Side-chain swaps in a nanobody against the toxin RelE

The target is RelE, an addiction module toxin from the Patescibacteria group; the sequence used may cover only one domain.

Target sequence: MPYHAEFSDEFRELLQDLLKRNRVLHSRLAREIRKIIANPGVGKPLRHSLKFYRRTHVGSFVLLYEIVGRIVRFLDFDHHDKIYKK

Starting nanobody: EVQLLESGGGLVQAGDSLRLSCAASGRTSSIKAMGWFRQAPGKEREFVAAISSSGSFTYYADSVKGRFTISRDNAKNTVYLQMNSLKPEDTAIYYCAAAKVFRPLLLPLEGAYNYWGQGTQVTVSS

Predicted complex (target, then binder):
Amino acid sequence: MPYHAEFSDEFRELLQDLLKRNRVLHSRLAREIRKIIANPGVGKPLRHSLKFYRRTHVGSFVLLYEIVGRIVRFLDFDHHDKIYKK
Amino acid sequence: EVQLLESGGGLVQAGDSLRLSCAASGRTSSIKAMGWFRQAPGKEREFVAAISSSGSFTYYADSVKGRFTISRDNAKNTVYLQMNSLKPEDTAIYYCAAAKVFRPLLLPLEGAYNYWGQGTQVTVSS
């Protein structure tokens, strides 16, 4: 059974902003998203209380997602120096 | 400045349902996420659930998944926690919290939240 993507409104806004500011990174992110939908297990699970989140990298940036049944929910994307900080 | 006011707590029997409300006032446009935490006697405060300001992101602690639902009313700046199939282990003071930054990795952590309510008591008897 195929996986289907789900995007929060916050993530959609992030994608729109990224397309305006850095088209190359946006293109690389879009490619990574397609890869994850095809095989969601490629991302590394996080530890402890965050164990249901998964991450992959696009250069020095981190893409955060989770798998719920046959849905892949894309949650956040930012530089590794920022995504773990408020 | 943001003020949060919880309501809806009380004493119920195991298996019952209860709905908590958290009304936000003040500079509510600065809020990007809201969450619920709880603290049982003698225990550290623990994460329960979080919701983004749009309502499109929700996240739950394992202990409440499938029993609790977080939701919001965009028109009223109010977040709800619907608690079904309550157990004695759910007995705690429940706190509403609000964050100025939406960062999913941090929302289970108390440190992500800038504003806190005073709490509402939920007691579940057997």
């Amino acid at each position: 059974m195929p996986y289907h993507a789900e995007f929060s409104d916050e993530f959609r806004e992030l994608l729109q902003d990224l397309l305006k500011r850095n088209r190359v990174l946006h293109s690389r992110l879009a490619r990574e998203i397609r890869k994850i939908i095809a095989n969601p297990g490629v991302g590394k699970p996080l530890r402890h209380s965050l164990k249901f989140y998964r991450r992959t990298h696009v250069g020095s940036f981190v893409l955060l997602y989770e798998i719920v049944g046959r849905i892949v929910r894309f949650l956040d994307f930012d530089h590794h120096d920022k995504i773990y900080k408020k | 400045e943001v003020q949060l006011l919880e309501s809806g707590g009380g004493l119920v029997q195991a298996g019952d349902s209860l709905r908590l409300s958290c009304a936000a006032s003040g500079r509510t446009s600065s809020i990007k996420a809201m969450g619920w935490f709880r603290q049982a006697p003698g225990k550290e405060r623990e994460f329960v659930a979080a919701i983004s300001s749009s309502g499109s992101f929700t996240y739950y602690a394992d202990s409440v998944k499938g029993r609790f639902t977080i939701s919001r009313d965009n028109a009223k700046n109010t977040v709800y926690l619907q608690m079904n199939s309550l157990k004695p282990e759910d007995t705690a003071i429940y706190y509403c919290a609000a964050a100025k930054v939406f960062r999913p990795l941090l929302l289970p952590l108390e440190g992500a939240y800038n504003y806190w309510g005073q709490g509402t008591q939920v007691t579940v008897s057997s």

On the target, the site includes an acidic helical stretch (D9, E10, E13) next to S8, and a strand surface carrying L46, Y53, L64, L75, D76 and D78. It also takes in loop residues H48, L50 and K51 and the tail from K82 to K86. The binder meets it mainly through CDR2 and CDR3. Numbering runs sequentially along each chain, with no antibody scheme.

All structures and effects here come from comparing computed models of the complex, and none is measured. Each step alters the binder and is judged against the working design, the best so far.

Step 1. Swapping L to R at position 105, in CDR3, is predicted to weaken binding greatly. The leucine rests against target Y53, L64, I83 and Y84, whereas the arginine variant cannot be placed reliably. A charge is probably hard to accommodate among these largely nonpolar side chains. Leucine stays.

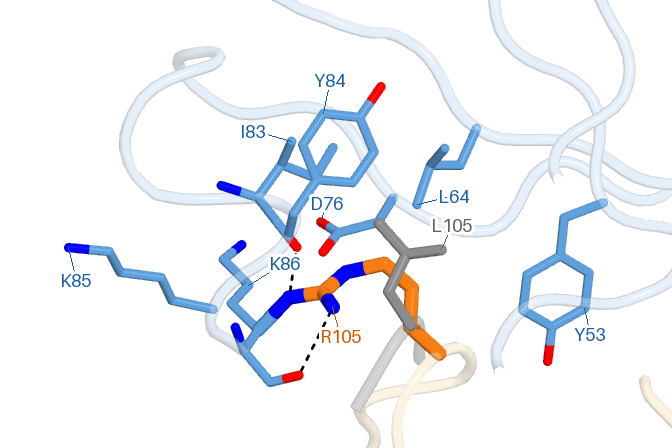
L to R at binder position 105, near target Y53, L64, I83 and Y84, with the old side chain gray, the new one orange and target residues blue. Throughout, dashed lines are the polar contacts of just the one model drawn; the discussion ignores those that don't recur across predictions.

Step 2. Y to L at position 59, in CDR2, is expected to enhance affinity. The tyrosine lies against target Y53, while the leucine contacts target L50 and K51. A smaller aliphatic group may fit better against that loop's leucine and the hydrocarbon stem of its lysine. L59 joins the working design.

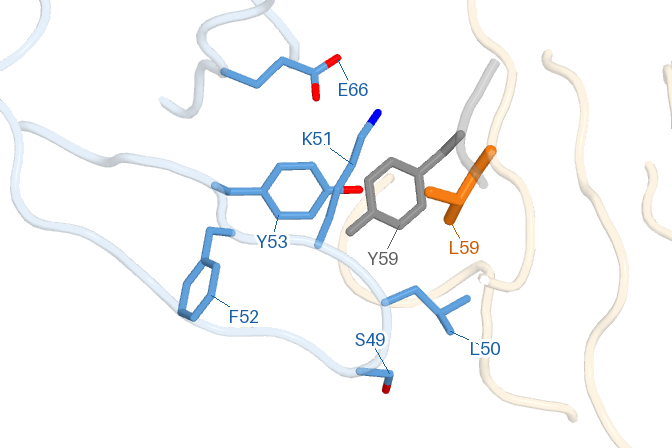
Y to L at binder position 59, with target L50, K51 and Y53.

Step 3. For F to L at position 102, in CDR3, the predicted effect is strongly negative. Both side chains touch target E10, but binder S54 loses its backbone hydrogen bond to E10, and binder L59 picks up target Y53. The broad ring may help seat the neighboring loop, though the contacts explain little of so large a loss. Phenylalanine stays.

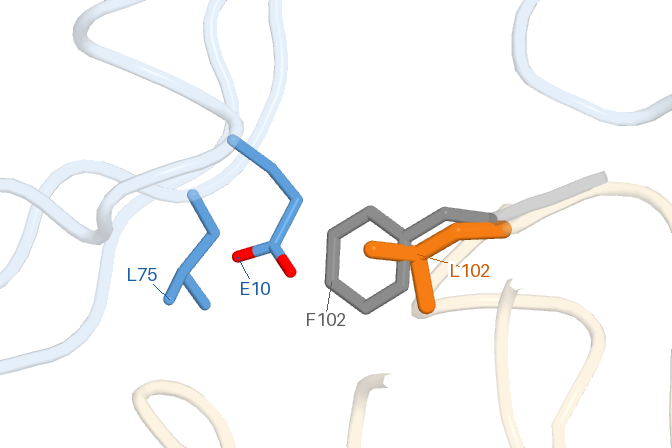
F to L at binder position 102, with target E10 and L75.

Step 4. L to K at position 105 is computed to be highly unfavorable. In the working design, the leucine now sits among target L46, H48, Y53, L64 and Y84, with a backbone hydrogen bond to H48. Lysine yields no dependable model of the complex. As with arginine, the likely cost is burying a charge, and the swap is dropped.

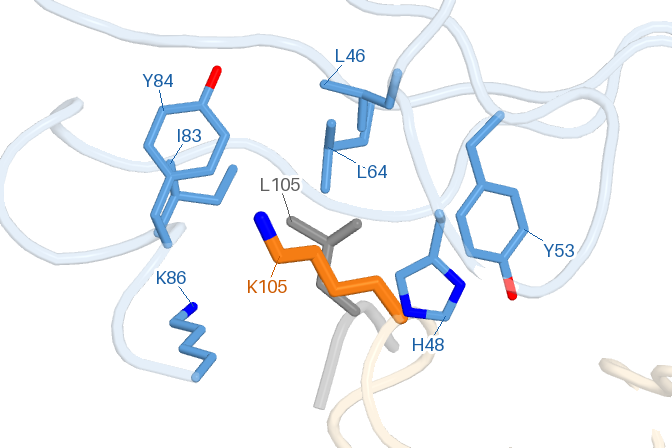
L to K at binder position 105, surrounded by target L46, H48, Y53, L64 and Y84.

Step 5. Swapping P to F at position 104, in CDR3, is expected to reduce affinity sharply. Proline fits against target L64 and D76; with phenylalanine, the binder's placement becomes uncertain. The large ring may crowd the strand surface, and the loop also gives up proline's backbone restraint. Proline remains.

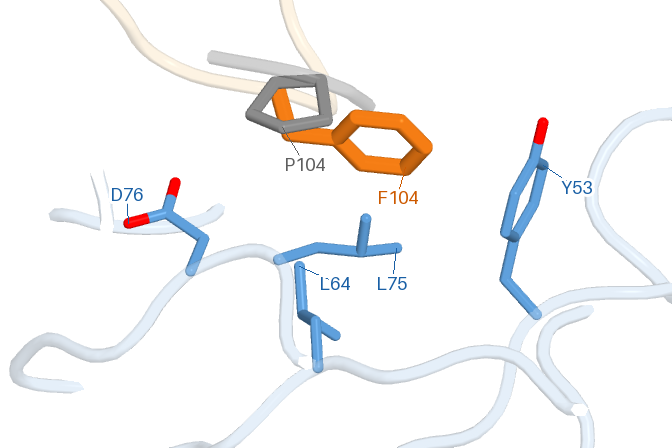
P to F at binder position 104, facing target L64, L75 and D76.

Step 6. S to H at position 54, in CDR2, is predicted to weaken binding substantially. Serine touches target D9 and hydrogen-bonds to E10 through both its side chain and its backbone. The histidine variant has no trustworthy pose, perhaps because the ring is too bulky for such a close approach. Serine is kept.

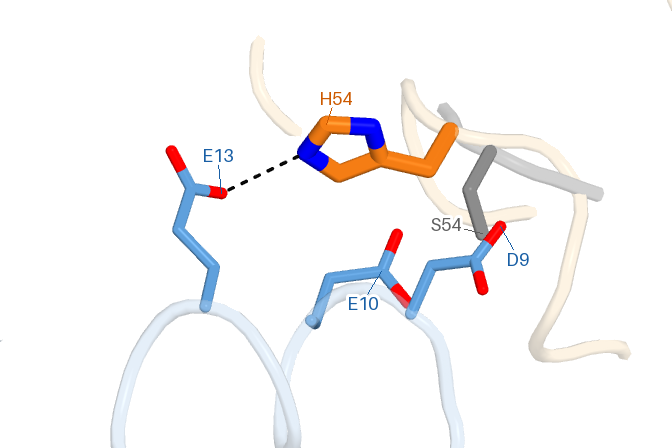
S to H at binder position 54, beside target D9, E10 and E13.

Step 7. With S to Y at position 56, also in CDR2, the predicted effect is strongly negative. This serine contacts target S8 and hydrogen-bonds to the D9 backbone and to E10. The tyrosine variant cannot be positioned with confidence. Its hydroxyl lies much farther from the backbone and probably cannot stand in for serine's, so the swap is set aside.

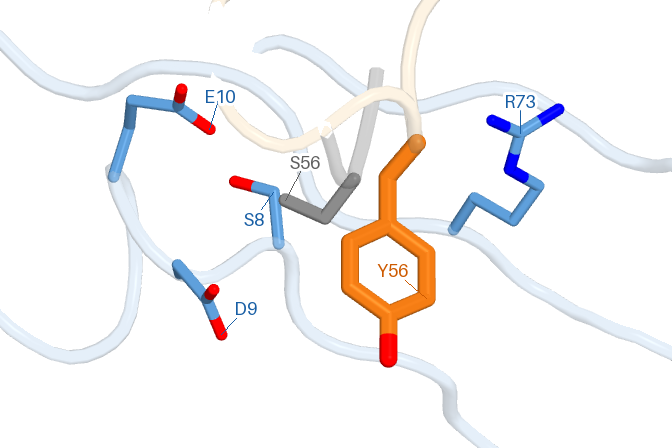
S to Y at binder position 56, near target S8, D9 and E10.

Step 8. Two swaps together, S to R at position 53 in CDR2 and L to S at position 106 in CDR3, are predicted to strengthen binding. The old serine only grazes target E10, while arginine reaches E13 and forms a salt bridge. At 106, packing against target Y84, K85 and K86 gives way to a hydrogen bond with the K85 backbone. Binder F57 and T58 engage target K51, and binder L109 meets K86 as G111 loses its backbone hydrogen bond there. Both swaps are carried forward, though neither can be credited alone.

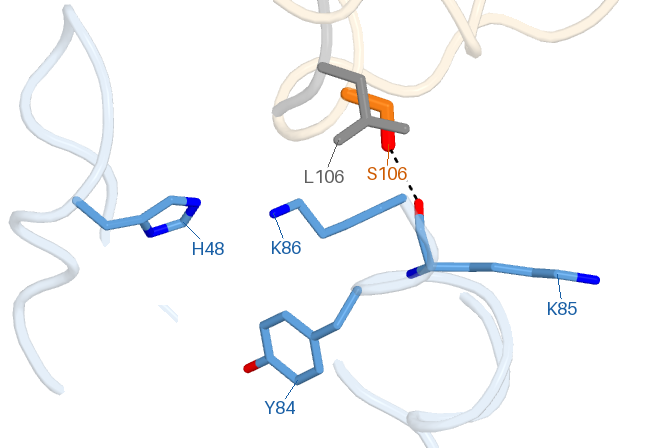
L to S at binder position 106, alongside target Y84, K85 and K86.

Step 9. F to M at position 102 with S to R at position 106 is computed to be very unfavorable. Methionine hardly reaches target E10, and arginine only brushes Y84, K85 and K86, without serine's hydrogen bond. The binder shifts, and its R53 loses the salt bridge to target E13. Losing the ring or adding positive charge near the target's lysines could each contribute. Neither swap is kept.

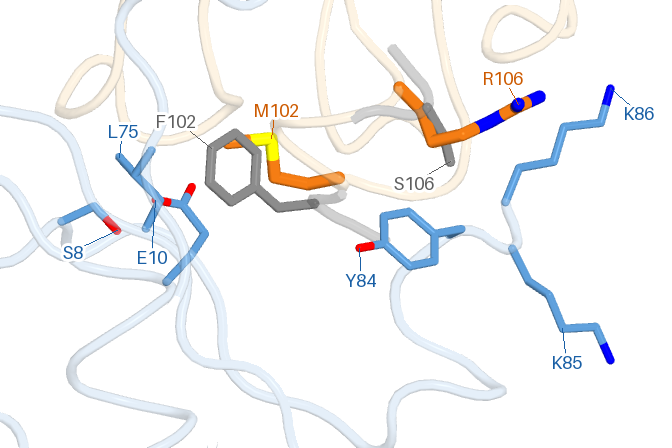
F to M at binder position 102 and S to R at 106, with target E10, Y84, K85 and K86.

Step 10. R to S at position 53 with L to Y at position 59 is expected to reduce affinity greatly. These reversions remove the arginine's salt bridge to target E13 and return position 59 from target L50 and K51 to Y53. Binder F47, F57 and T58 also lose their contacts with the L50 and K51 loop. The serine at 106 is still present, so it appears insufficient to hold that arrangement alone. R53 and L59 remain.

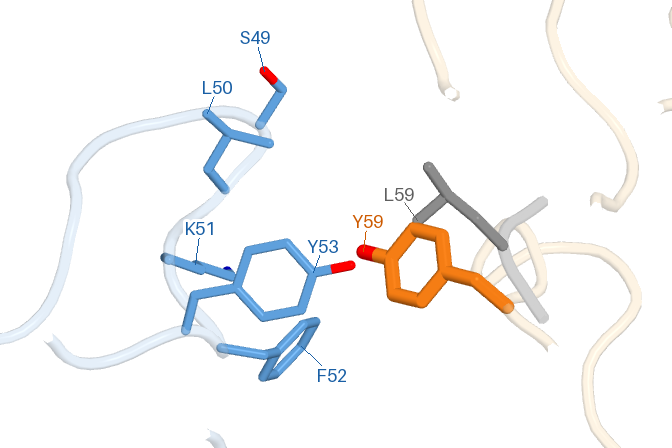
L to Y at binder position 59, with target L50, K51 and Y53.

Step 11. P to L at position 104 is predicted to weaken binding markedly. Leucine retains proline's contacts with target L64 and D76, and adds packing on L75 and a backbone hydrogen bond to D76. Elsewhere, however, the binder loses F47 against target L50, F57 against K51 and the R53 salt bridge. Proline's compact, rigid shape may suit the whole interface better than these local gains do, and it stays.

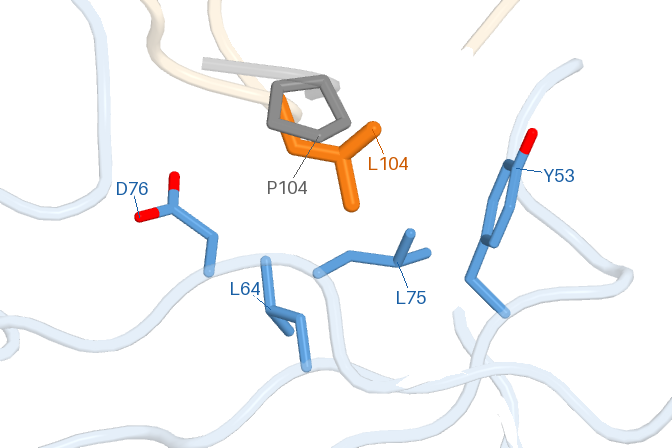
P to L at binder position 104, facing target L64, L75 and D76.

Step 12. For L to M at position 59 with R to G at position 103, in CDR3, the predicted effect is strongly negative. Methionine contacts target Y53 in place of L50 and K51. Glycine forfeits arginine's salt bridges to target D76 and D78 and its packing on I83, and the binder moves. The lost charge pairing is a plausible cause, but the swaps are not separated. Both are dropped.

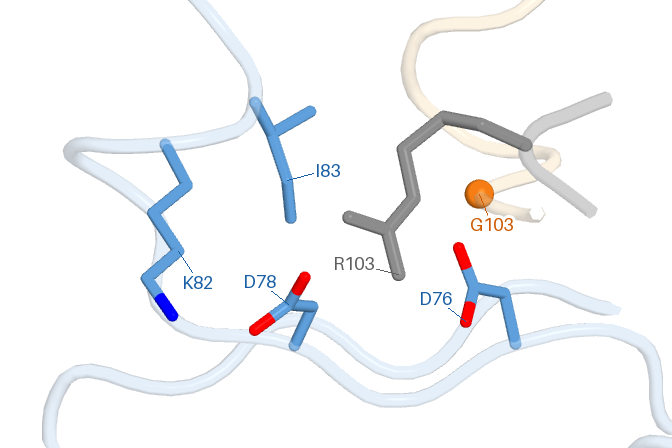
R to G at binder position 103, near target D76, D78 and I83.

Step 13. F to E at position 57, in CDR2, is computed to be highly unfavorable. The ring spans target K51, Y53 and L75. Glutamate keeps L75 and hydrogen-bonds to target S8, but brings a negative charge close to E10. Binder R53 loses its salt bridge, and T58 its backbone hydrogen bond to target K51. Repulsion and lost packing probably outweigh the new bond, so phenylalanine stays.

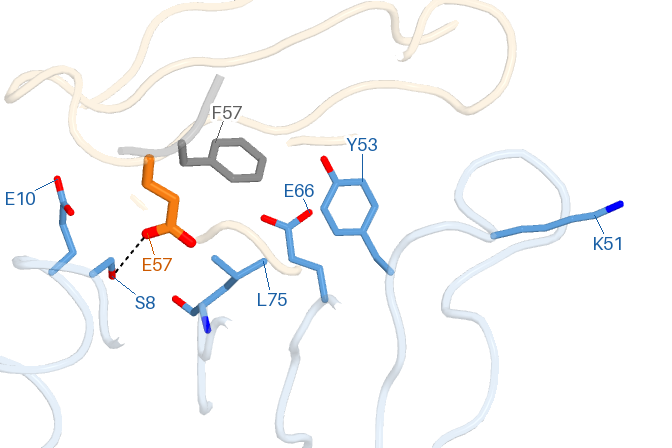
F to E at binder position 57, among target S8, E10, K51, Y53 and L75.

Step 14. P to R at position 104 with L to D at position 105 is expected to reduce affinity severely. The original pair covers target L64 and its neighbors, and the charged pair gives no reliable complex. This agrees with a preference for nonpolar residues here, without showing which swap matters more. The working design is unchanged.

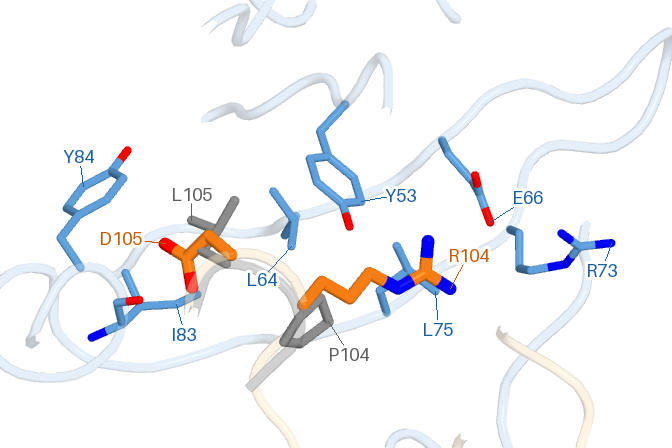
P to R at binder position 104 and L to D at 105, laid onto the earlier design's pose near target Y53, L64 and Y84.

Step 15. S to G at position 52, in CDR2, with R to K at position 103 is predicted to weaken binding considerably. Glycine all but loses serine's contact with target E10. Lysine pairs with target D78 but lacks arginine's contacts with D76 and I83. The binder shifts, and its F47, F57 and T58 let go of target L50 and K51. Arginine's broad guanidinium may span the aspartates better, though the glycine could also be responsible. Neither is adopted.

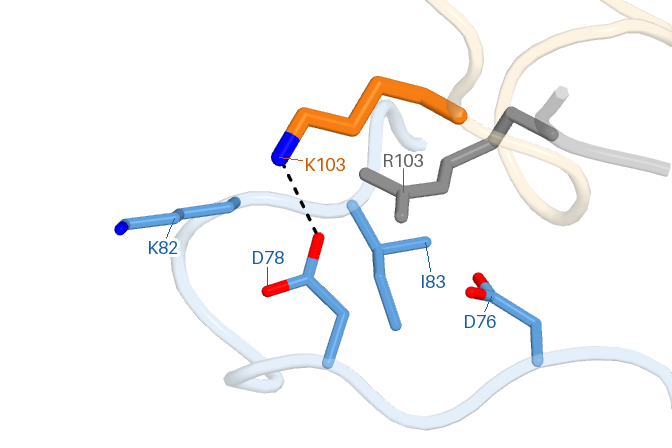
R to K at binder position 103, near target D76, D78 and I83.

Step 16. S to E at position 52 is computed to be very unfavorable. Serine sits directly against target E10, and the glutamate variant has no dependable placement. A longer, negative side chain would probably crowd and repel this acidic helix. Serine stays.

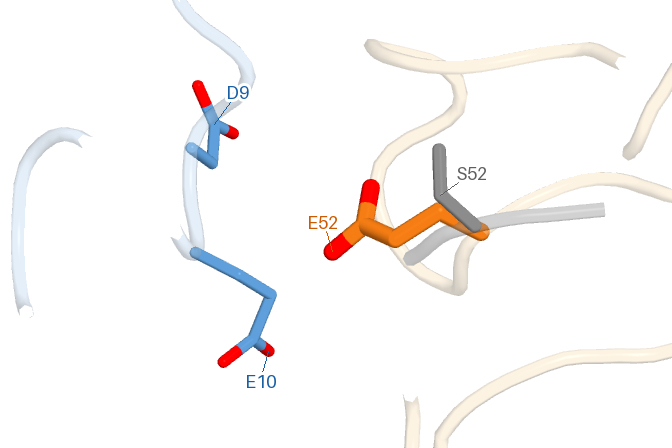
S to E at binder position 52, beside target D9 and E10.

Step 17. For F to L at position 102 with R to K at position 103, the predicted effect is strongly negative. The original residues engage target E10, D76, D78 and I83, while the variant cannot be placed with confidence. Leucine at 102 is already unfavorable alone in step 3, so the lysine's share is unclear. Both swaps are discarded.

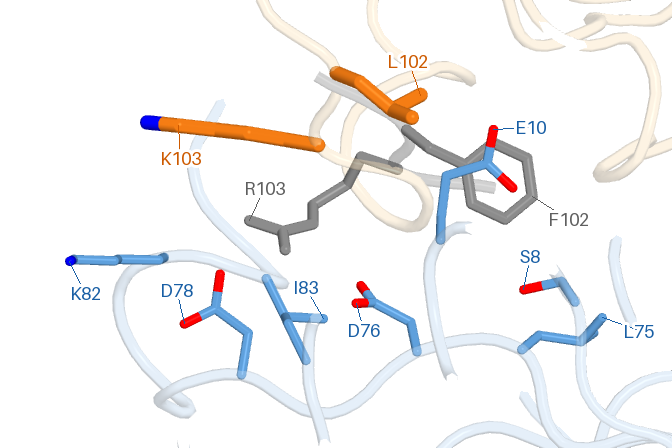
F to L at binder position 102 and R to K at 103, with target E10, D76, D78 and I83.

The best design is the one from step 8, carrying R53, L59 and S106. It is predicted to bind far more strongly than the starting nanobody, with moderate confidence in the modelled interface.

Final sequence: EVQLLESGGGLVQAGDSLRLSCAASGRTSSIKAMGWFRQAPGKEREFVAAISRSGSFTLYADSVKGRFTISRDNAKNTVYLQMNSLKPEDTAIYYCAAAKVFRPLSLPLEGAYNYWGQGTQVTVSS

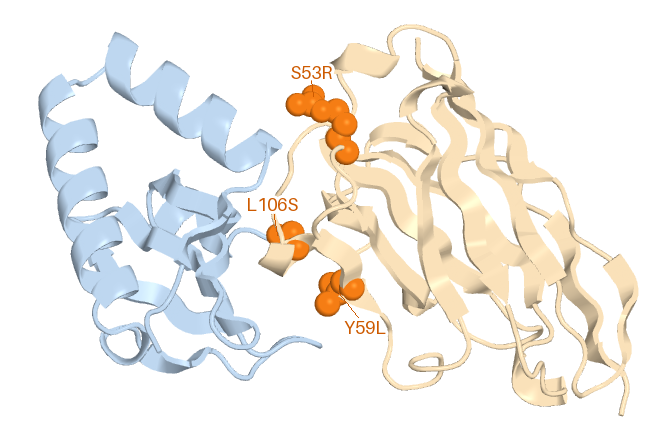
The whole final complex, with the target pale blue, the binder pale orange and side chains that differ from the start as orange spheres.

In CDR3, the predictions favor F102 against target E10, R103 across D76 and D78, a compact P104 over L64, and nonpolar L105 among L46, H48, Y53, L64 and Y84. In CDR2, they favor small serines at 52, 54 and 56 by the acidic helix, F57 over target K51, Y53 and L75, and L59 against L50 and K51. Binder R53, reaching target E13, and S106, bonding to the K85 backbone, are favored as a pair.

The predictions argue against charge at binder position 105, acidic residues near target E10, bulky rings at 54 and 56, and replacing F102 or P104. They also disfavor new local contacts that come at the cost of the binder's hold on target E13 and the L50 and K51 loop.